Side-chain recognition between a minibinder and a DUF309 protein

The target is a bacterial DUF309 domain-containing protein. Its site is mostly helical, with loops alongside, and mixes acidic and other polar side chains with tryptophans and aliphatic residues.

Target sequence: MQLAVPRYSQKSFPKYRYVPSVHPHPIIDPKGHSYKKEEAKPEYLPHEKWKQNDLYLYGVDLFNNGYWWEAHEAWESIWLTTQKNDMEGQYLQGLIQFSAALLKLFSGNRKGFESLLREATKRLQFCLKEMAPHKMRHLMGLDLEDWLKKIDTFCSCLEPGEGEATDALHFTSFPALILES

Starting minibinder, 70 residues: MVQEYIELLARIFGEDPKVVKYYMNKWLDADVDEIEVTPKQFWDAFQYIKTHYGADEEDREEVKEWLKSQ

Backbone model:
């Protein structure tokens, strides 16, 4: 039985979830859902304060509802404030790249998906290594080891040549980010 | 030089040059038409933008060769 994913932010979603070649580009096209809107420029928050990071939580909601381009834009705004080579920067960049990978996969670009997935996984594995000495189970509310297992399960269900738009690849088949309460 | 670079990246990533420019401006926190962009800034912008599209070693080498030729 499929259940609705939880919401972590109260912000409403954009008018459409952007898919390249299907929708107007959100920023550049005058018909885009974010055309001429001010870009978010958040202040840095350390990863321990993730519950107060509204843009991070909004990004999770966007990702879980298939707004993958929008999720990566939201997280990227936060990522730009971080030290890129430490655990926080690698974590956010890993989430950003996986969201972009899903967008490539569902747009029919299997090569782009695999390239971005490889990089995203590498960054998230780096985070697991950084978490181990501190005995951290969660990073920014996410059970990261569990997340990597969900990614692996998702990838194992993909057949060779899959990545074309088919009914077998519905949004409900991609892994959801579930944050600790 | 900036416009040629934007067009190079647009070809590599299969994207609209306006979108590439948007990301360059975002990374540099400046309008690339109004500043002098250094080779290091060009390279770092490529490294940033490829996180949206992916890039293989051939793409990386092509960008390096272009920057050397300038």
């Amino acid at each position: 039985m499929q259940l609705a994913v939880p919401r972590y932010s109260q912000k409403s979603f954009p008018k459409y979830r952007y898919v390249p070649s299907v929708h107007p580009h959100p920023i550049i096209d005058p018909k885009g859902h974010s055309y001429k809107k001010e870009e978010a420029k958040p202040e840095y928050l350390p990863h321990e304060k993730w519950k107060q990071n509204d843009l991070y939580l909004y990004g999770v909601d966007l990702f879980n509802n298939g707004y993958w381009w929008e999720a990566h834009e939201a997280w990227e705004s936060i990522w730009l404030t971080t030290q890129k080579n430490d655990m926080e920067g690698q974590y956010l960049q890993g989430l950003i790249q996986f969201s972009a990978a899903l967008l490539k996969l569902f747009s029919g670009n299997r090569k782009g998906f695999e390239s971005l997935l490889r990089e995203a996984t590498k960054r998230l594995q780096f985070c697991l290594k950084e978490m181990a000495p501190h005995k951290m189970r969660h990073l920014m509310g996410l059970d990261l080891e569990d997340w990597l297992k969900k990614i692996d399960t998702f990838c194992s269900c993909l057949e060779p040549g899959e990545g074309e738009a088919t009914d077998a690849l519905h949004f409900t088949s991609f892994p959801a980010l579930i944050l600790e309460s | 030089m900036v416009q040629e670079y934007i067009e190079l990246l647009a070809r590599i990533f299969g994207e609209d040059p306006k979108v590439v420019k948007y990301y360059m401006n975002k990374w540099l926190d400046a309008d690339v038409d109004e500043i002098e962009v250094t080779p290091k800034q060009f390279w770092d912008a490529f490294q940033y933008i490829k996180t949206h599209y992916g890039a293989d070693e051939e793409d990386r080498e092509e960008v390096k060769e272009w920057l050397k030729s300038q």

All structures here are computed, and every verdict on binding comes from a prediction about the interface, not from a measurement.

The binder initially engages the site mainly through its second and third helices. On helix 2, K18, V19 and Y22 rest against a target loop, Y23 hydrogen-bonds to target W69 and E73, and K26 forms salt bridges with target E73 and E76. On helix 3, Y48 and H52 both hydrogen-bond to target E76. Each mutant is made from, and compared with, the best binder so far, called the current lead.

For V19→F/K50→D, the predicted effect is negative. On helix 2, phenylalanine keeps valine's contacts with target H25 and I28 and also reaches W69, while position 50 on helix 3 only grazes target L116 with either charge. These contacts do not explain the decline.

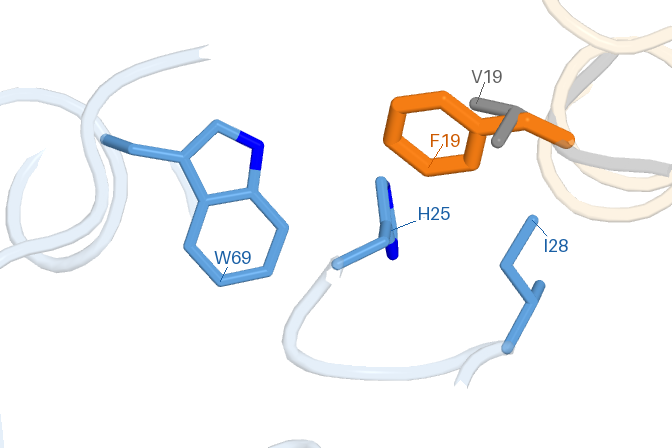
V19→F beside target H25, I28 and W69, with the old side chain in gray, the new one in orange and target residues in blue. Only one of the repeated predictions is pictured each time, with dashes for its possible hydrogen bonds; a bond that most other predictions lack is treated as absent in the text.

K18→F/Y48→V/H52→N is strongly disfavored by the calculation. In the current lead, K18 lies against target I28, Y48 against E76 and W79, and H52 hydrogen-bonds to H72 and E76. The mutant cannot be placed reliably, perhaps because shrinking two ring-bearing residues leaves helix 3 too little to grip with.

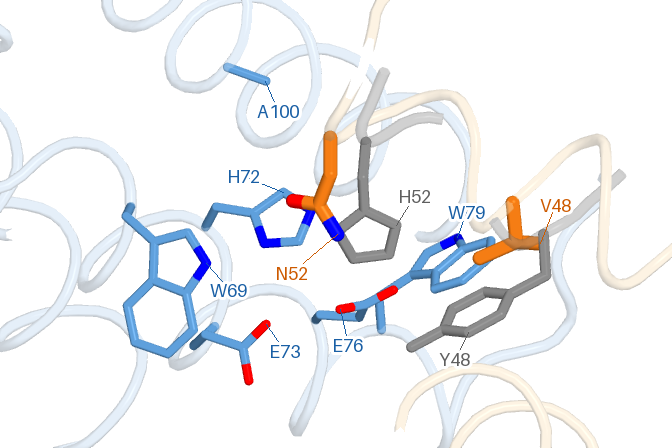
H52→N and Y48→V near target H72, E73, E76 and W79.

V19→N/Y22→M/T51→W is predicted to be highly deleterious, and it yields no dependable binding geometry. It puts a polar group where valine meets target H25 and I28, removes the hydroxyl that bonds to target E39 and E73, and adds bulk where threonine touches target Q97. Any of these could be responsible.

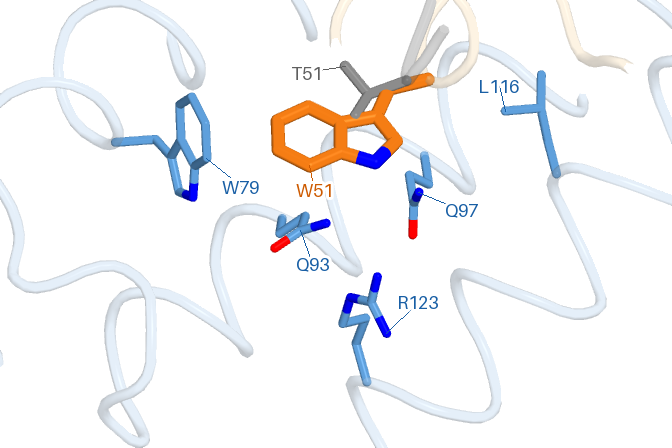
T51→W among target W79, Q93, Q97, L116 and R123.

The calculation disfavors V19→I/Y23→F. Both helix 2 mutations are conservative, yet the binder's placement becomes uncertain. Phenylalanine lacks the hydroxyl that tyrosine offers target W69 and E73, a plausible cost, though the larger residue beside target H25 and I28 may also matter.

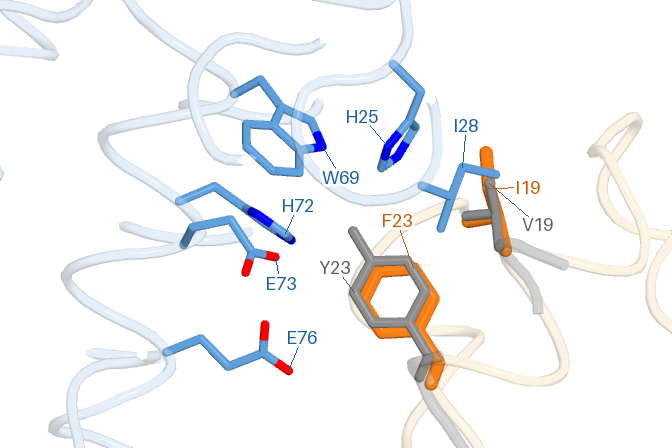
Y23→F and V19→I with target H25, I28, W69 and E73.

K26→Y/T51→D is predicted to be roughly neutral, so the starting design remains the current lead. Tyrosine keeps lysine's contact with target L80 but gives up the salt bridges, and binder Y22 and Y23 lose hydrogen bonds to target E39 and E73, respectively. Aspartate adds hydrogen bonds to target Q93 and Q97, although it lies near the like charge of E119. Binder D59 and R60 gain salt bridges to target K111 and E119. Gains and losses appear to cancel.

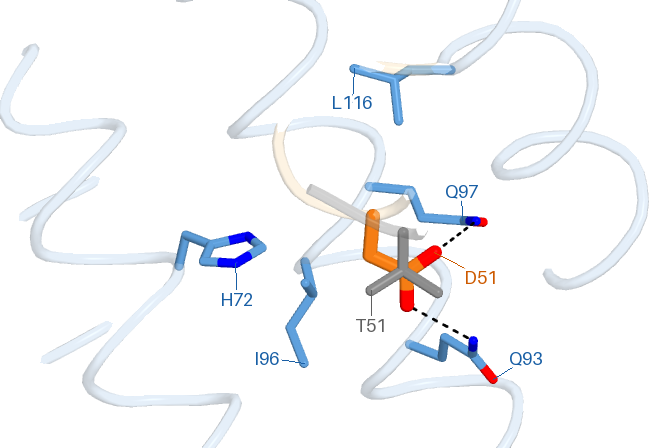
T51→D beside target H72, Q93, I96, Q97 and L116.

W27→R/Y48→F is favored by the calculation and becomes the current lead. Phenylalanine forfeits the hydrogen bond to target E76 but still lies against E76 and W79, and now against L80 too. On helix 2, arginine only brushes target W79 and L80, which tryptophan had covered. Binder T51 also gains hydrogen bonds to target H72. A nonpolar ring at 48 may suit this largely hydrophobic patch, though the two mutations cannot be credited separately.

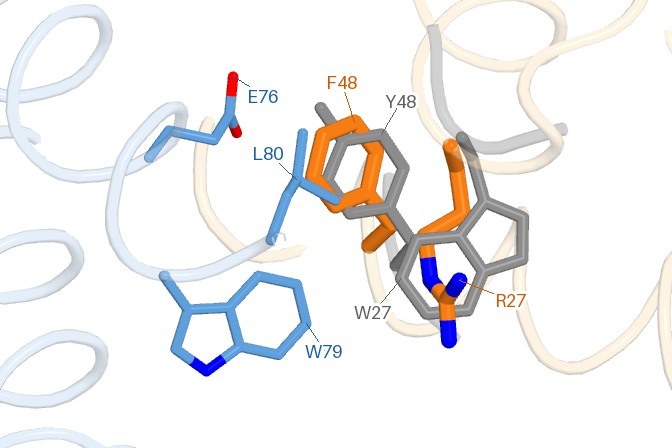
Y48→F and W27→R with target E76, W79 and L80.

With Y23→L/Y53→I/D56→Y, the predicted effect is strongly negative. The replaced residues supply hydrogen bonds to target W69 and E73, packing against K104, and a salt bridge to K111, respectively. No trustworthy model of the complex emerges, but leucine cannot make those hydrogen bonds, nor tyrosine that ion pair.

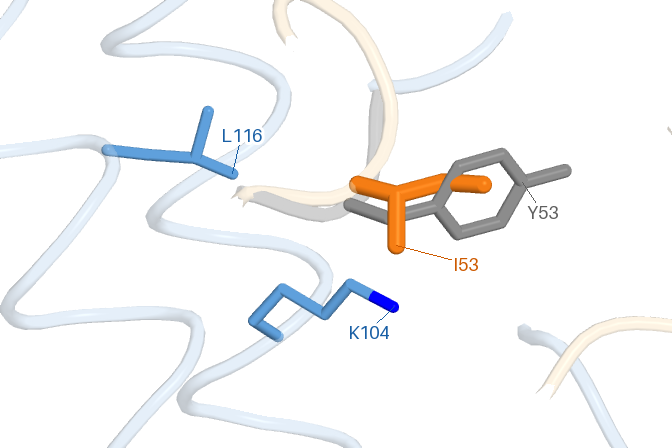
Y53→I near target K104 and L116.

L28→F/T51→N is predicted to be beneficial, and both mutations are carried forward. Where threonine simply rests against target Q93 and Q97, asparagine hydrogen-bonds to both, keeping the backbone bond to target H72 while losing the side-chain one. Amides pair readily because each both donates and accepts hydrogen bonds. Position 28 on helix 2 has no persistent target contact before or after, but could contribute indirectly.

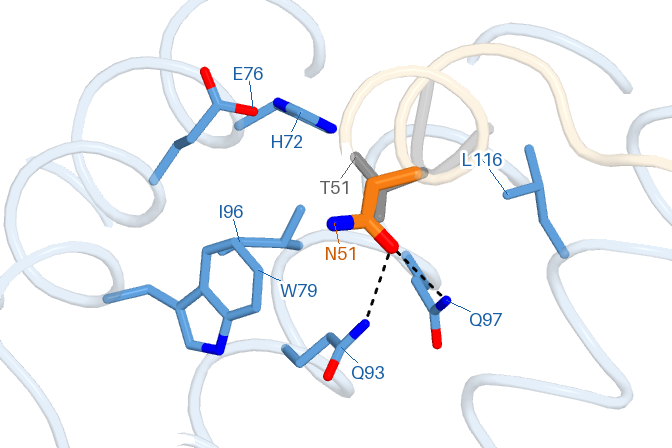
T51→N among target H72, Q93, I96 and Q97.

The calculation heavily disfavors R27→Y/F48→N. Asparagine retains only target W79 from phenylalanine's contacts with E76, W79 and L80, and tyrosine loses even arginine's light touch on L80. A small polar residue at 48 probably covers too little of the patch.

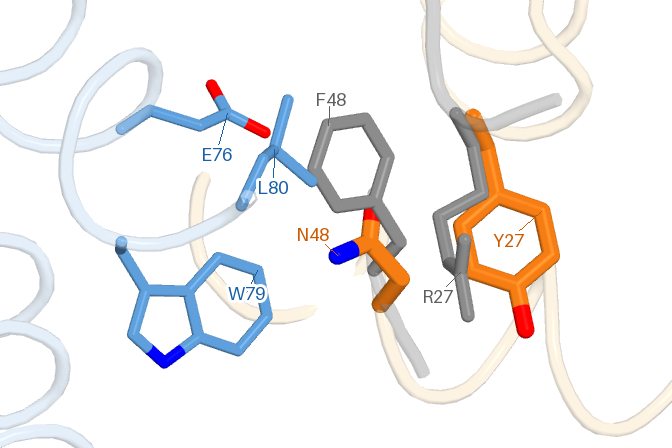
F48→N and R27→Y with target E76, W79 and L80.

D29→T/F48→H has a large negative predicted effect. Threonine removes the salt bridge between a binder loop and target K41. Histidine gains a hydrogen bond to target E76 but no longer reaches L80. The new bond apparently fails to offset the losses.

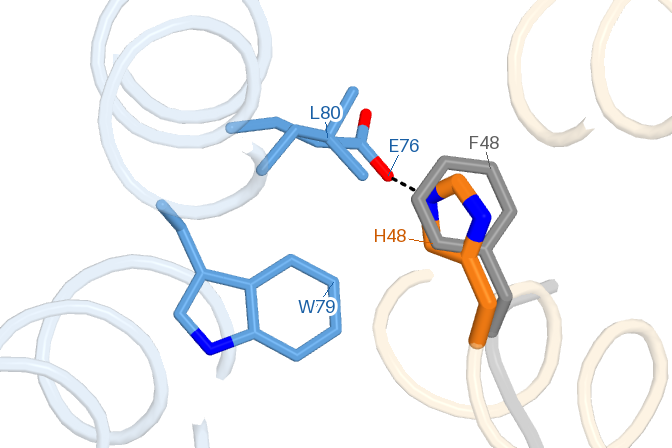
F48→H beside target E76, W79 and L80.

F48→K/H52→N is predicted to be severely deleterious. Lysine might be expected to pair with target E76, yet it merely skims W79, and binder R27 forms that salt bridge instead. Asparagine stays on target H72 but drops histidine's hydrogen bonds to E73 and E76. The added ion pair seems poor compensation for the lost packing and bonds.

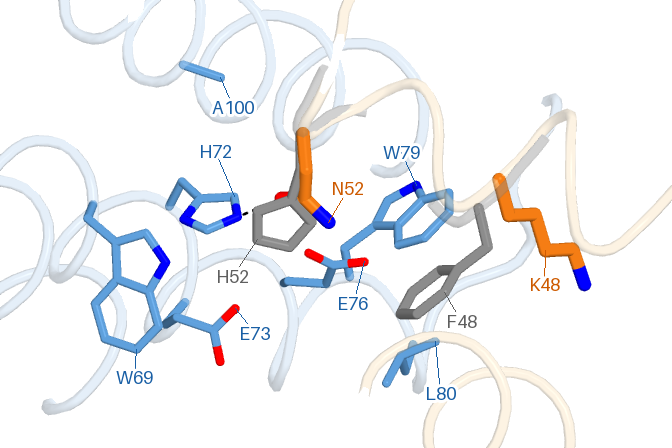
H52→N and F48→K near target H72, E73, E76, W79 and L80.

For K18→V/F48→Y/A55→E, the predicted effect is sharply negative. Valine preserves the contact with target I28, and tyrosine keeps phenylalanine's packing while restoring the hydrogen bond to target E76. Loop residue 55 keeps its backbone bond to target S115 but now carries a negative charge close to E119. Repulsion there, or the cost of stripping water from the tyrosine hydroxyl, could explain the result.

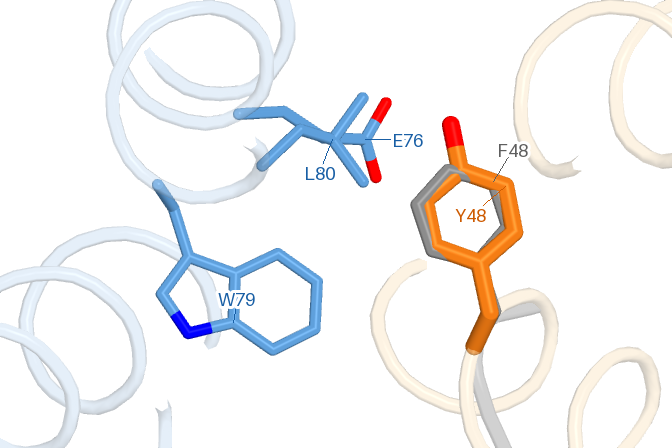
F48→Y beside target E76, W79 and L80.

The calculation favors Q3→K/P39→D/H52→Y, which becomes the current lead. Histidine's hydrogen bonds to target H72, E73 and E76 give way to tyrosine packing against W69, H72, A100, L103 and K104. Meanwhile, binder Y53 leaves target K104 and binder Y22 leaves target E39. Positions 3 and 39, on helices 1 and 3, make no lasting target contact, so the larger ring's fit among aromatic and aliphatic groups is the likeliest explanation, though it is not tested alone.

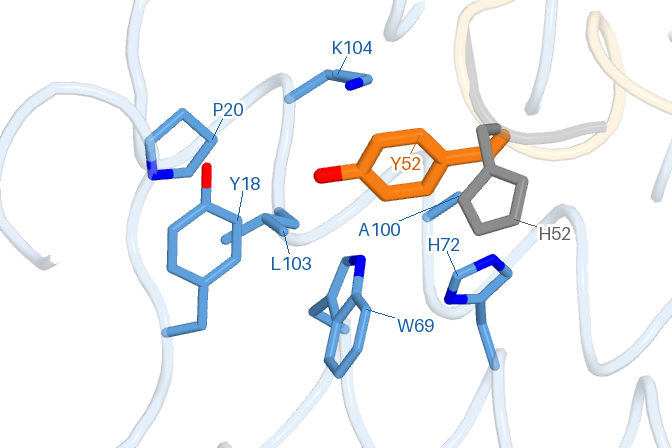
H52→Y among target W69, H72, A100, L103 and K104.

F48→M/A55→L is predicted to be deleterious. Methionine touches target E76, W79 and L80 as phenylalanine does, and leucine preserves the backbone bond to target S115, but binder Y23 loses its hydrogen bond to target E73. The contacts offer little else, although a flexible chain may fit less well than a rigid ring.

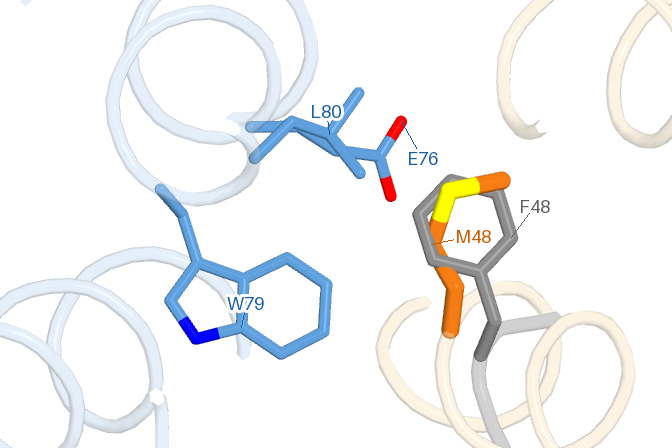
F48→M beside target E76, W79 and L80.

N51→T/Y52→H is disfavored by the calculation. Threonine still touches target Q93 and Q97 but loses the hydrogen bonds. Histidine regains bonds to target H72 and E76 while abandoning W69, A100, L103 and K104. Because binder K3, F28 and D39 stay in place, this reversion supports the value of N51 and Y52 as a pair.

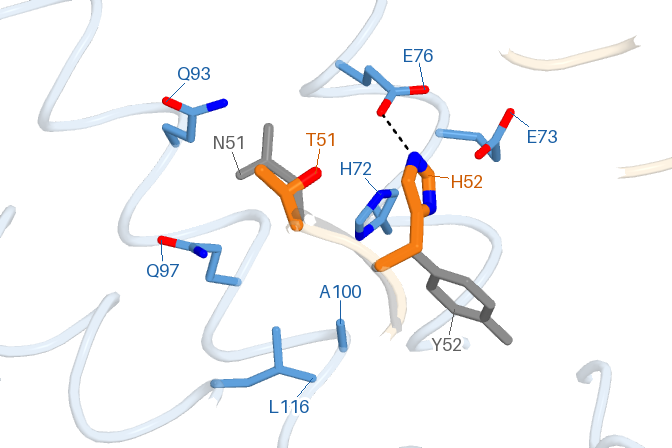
Y52→H and N51→T near target H72, E76, Q93, Q97 and A100.

The best design overall carries Q3→K/W27→R/L28→F/P39→D/Y48→F/T51→N/H52→Y. The calculation strongly favors it over the start, and its interface is modelled with confidence.

Final sequence: MVKEYIELLARIFGEDPKVVKYYMNKRFDADVDEIEVTDKQFWDAFQFIKNYYGADEEDREEVKEWLKSQ

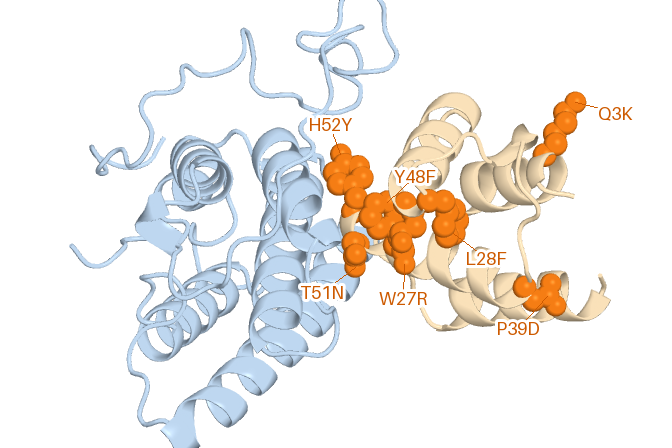
The final complex, with the target in pale blue, the binder in pale orange and side chains that differ from the start as orange spheres.

Against this target, the predictions favor a binder whose helix 3 combines aromatic packing with amide hydrogen bonds: phenylalanine at 48 against target E76, W79 and L80, tyrosine at 52 among W69, H72, A100, L103 and K104, and asparagine at 51 facing Q93 and Q97. The favored designs also keep binder K18 and V19 against target I28, the hydroxyls of Y22 and Y23 toward target E73, and complementary charges, with binder K26 at E73 and E76, D29 at K41, and D56 at K111.

The predictions disfavor every mutant that replaces F48, whether with a polar, charged or flexible residue, as well as those that remove the Y23 hydroxyl, put asparagine at 52, or place glutamate at 55 near target E119. Each of these changes comes with other mutations, so the individual preferences are inferences. At binder positions 48 and 52, the predictions appear to favor broad ring packing over additional hydrogen bonds to the target's glutamates.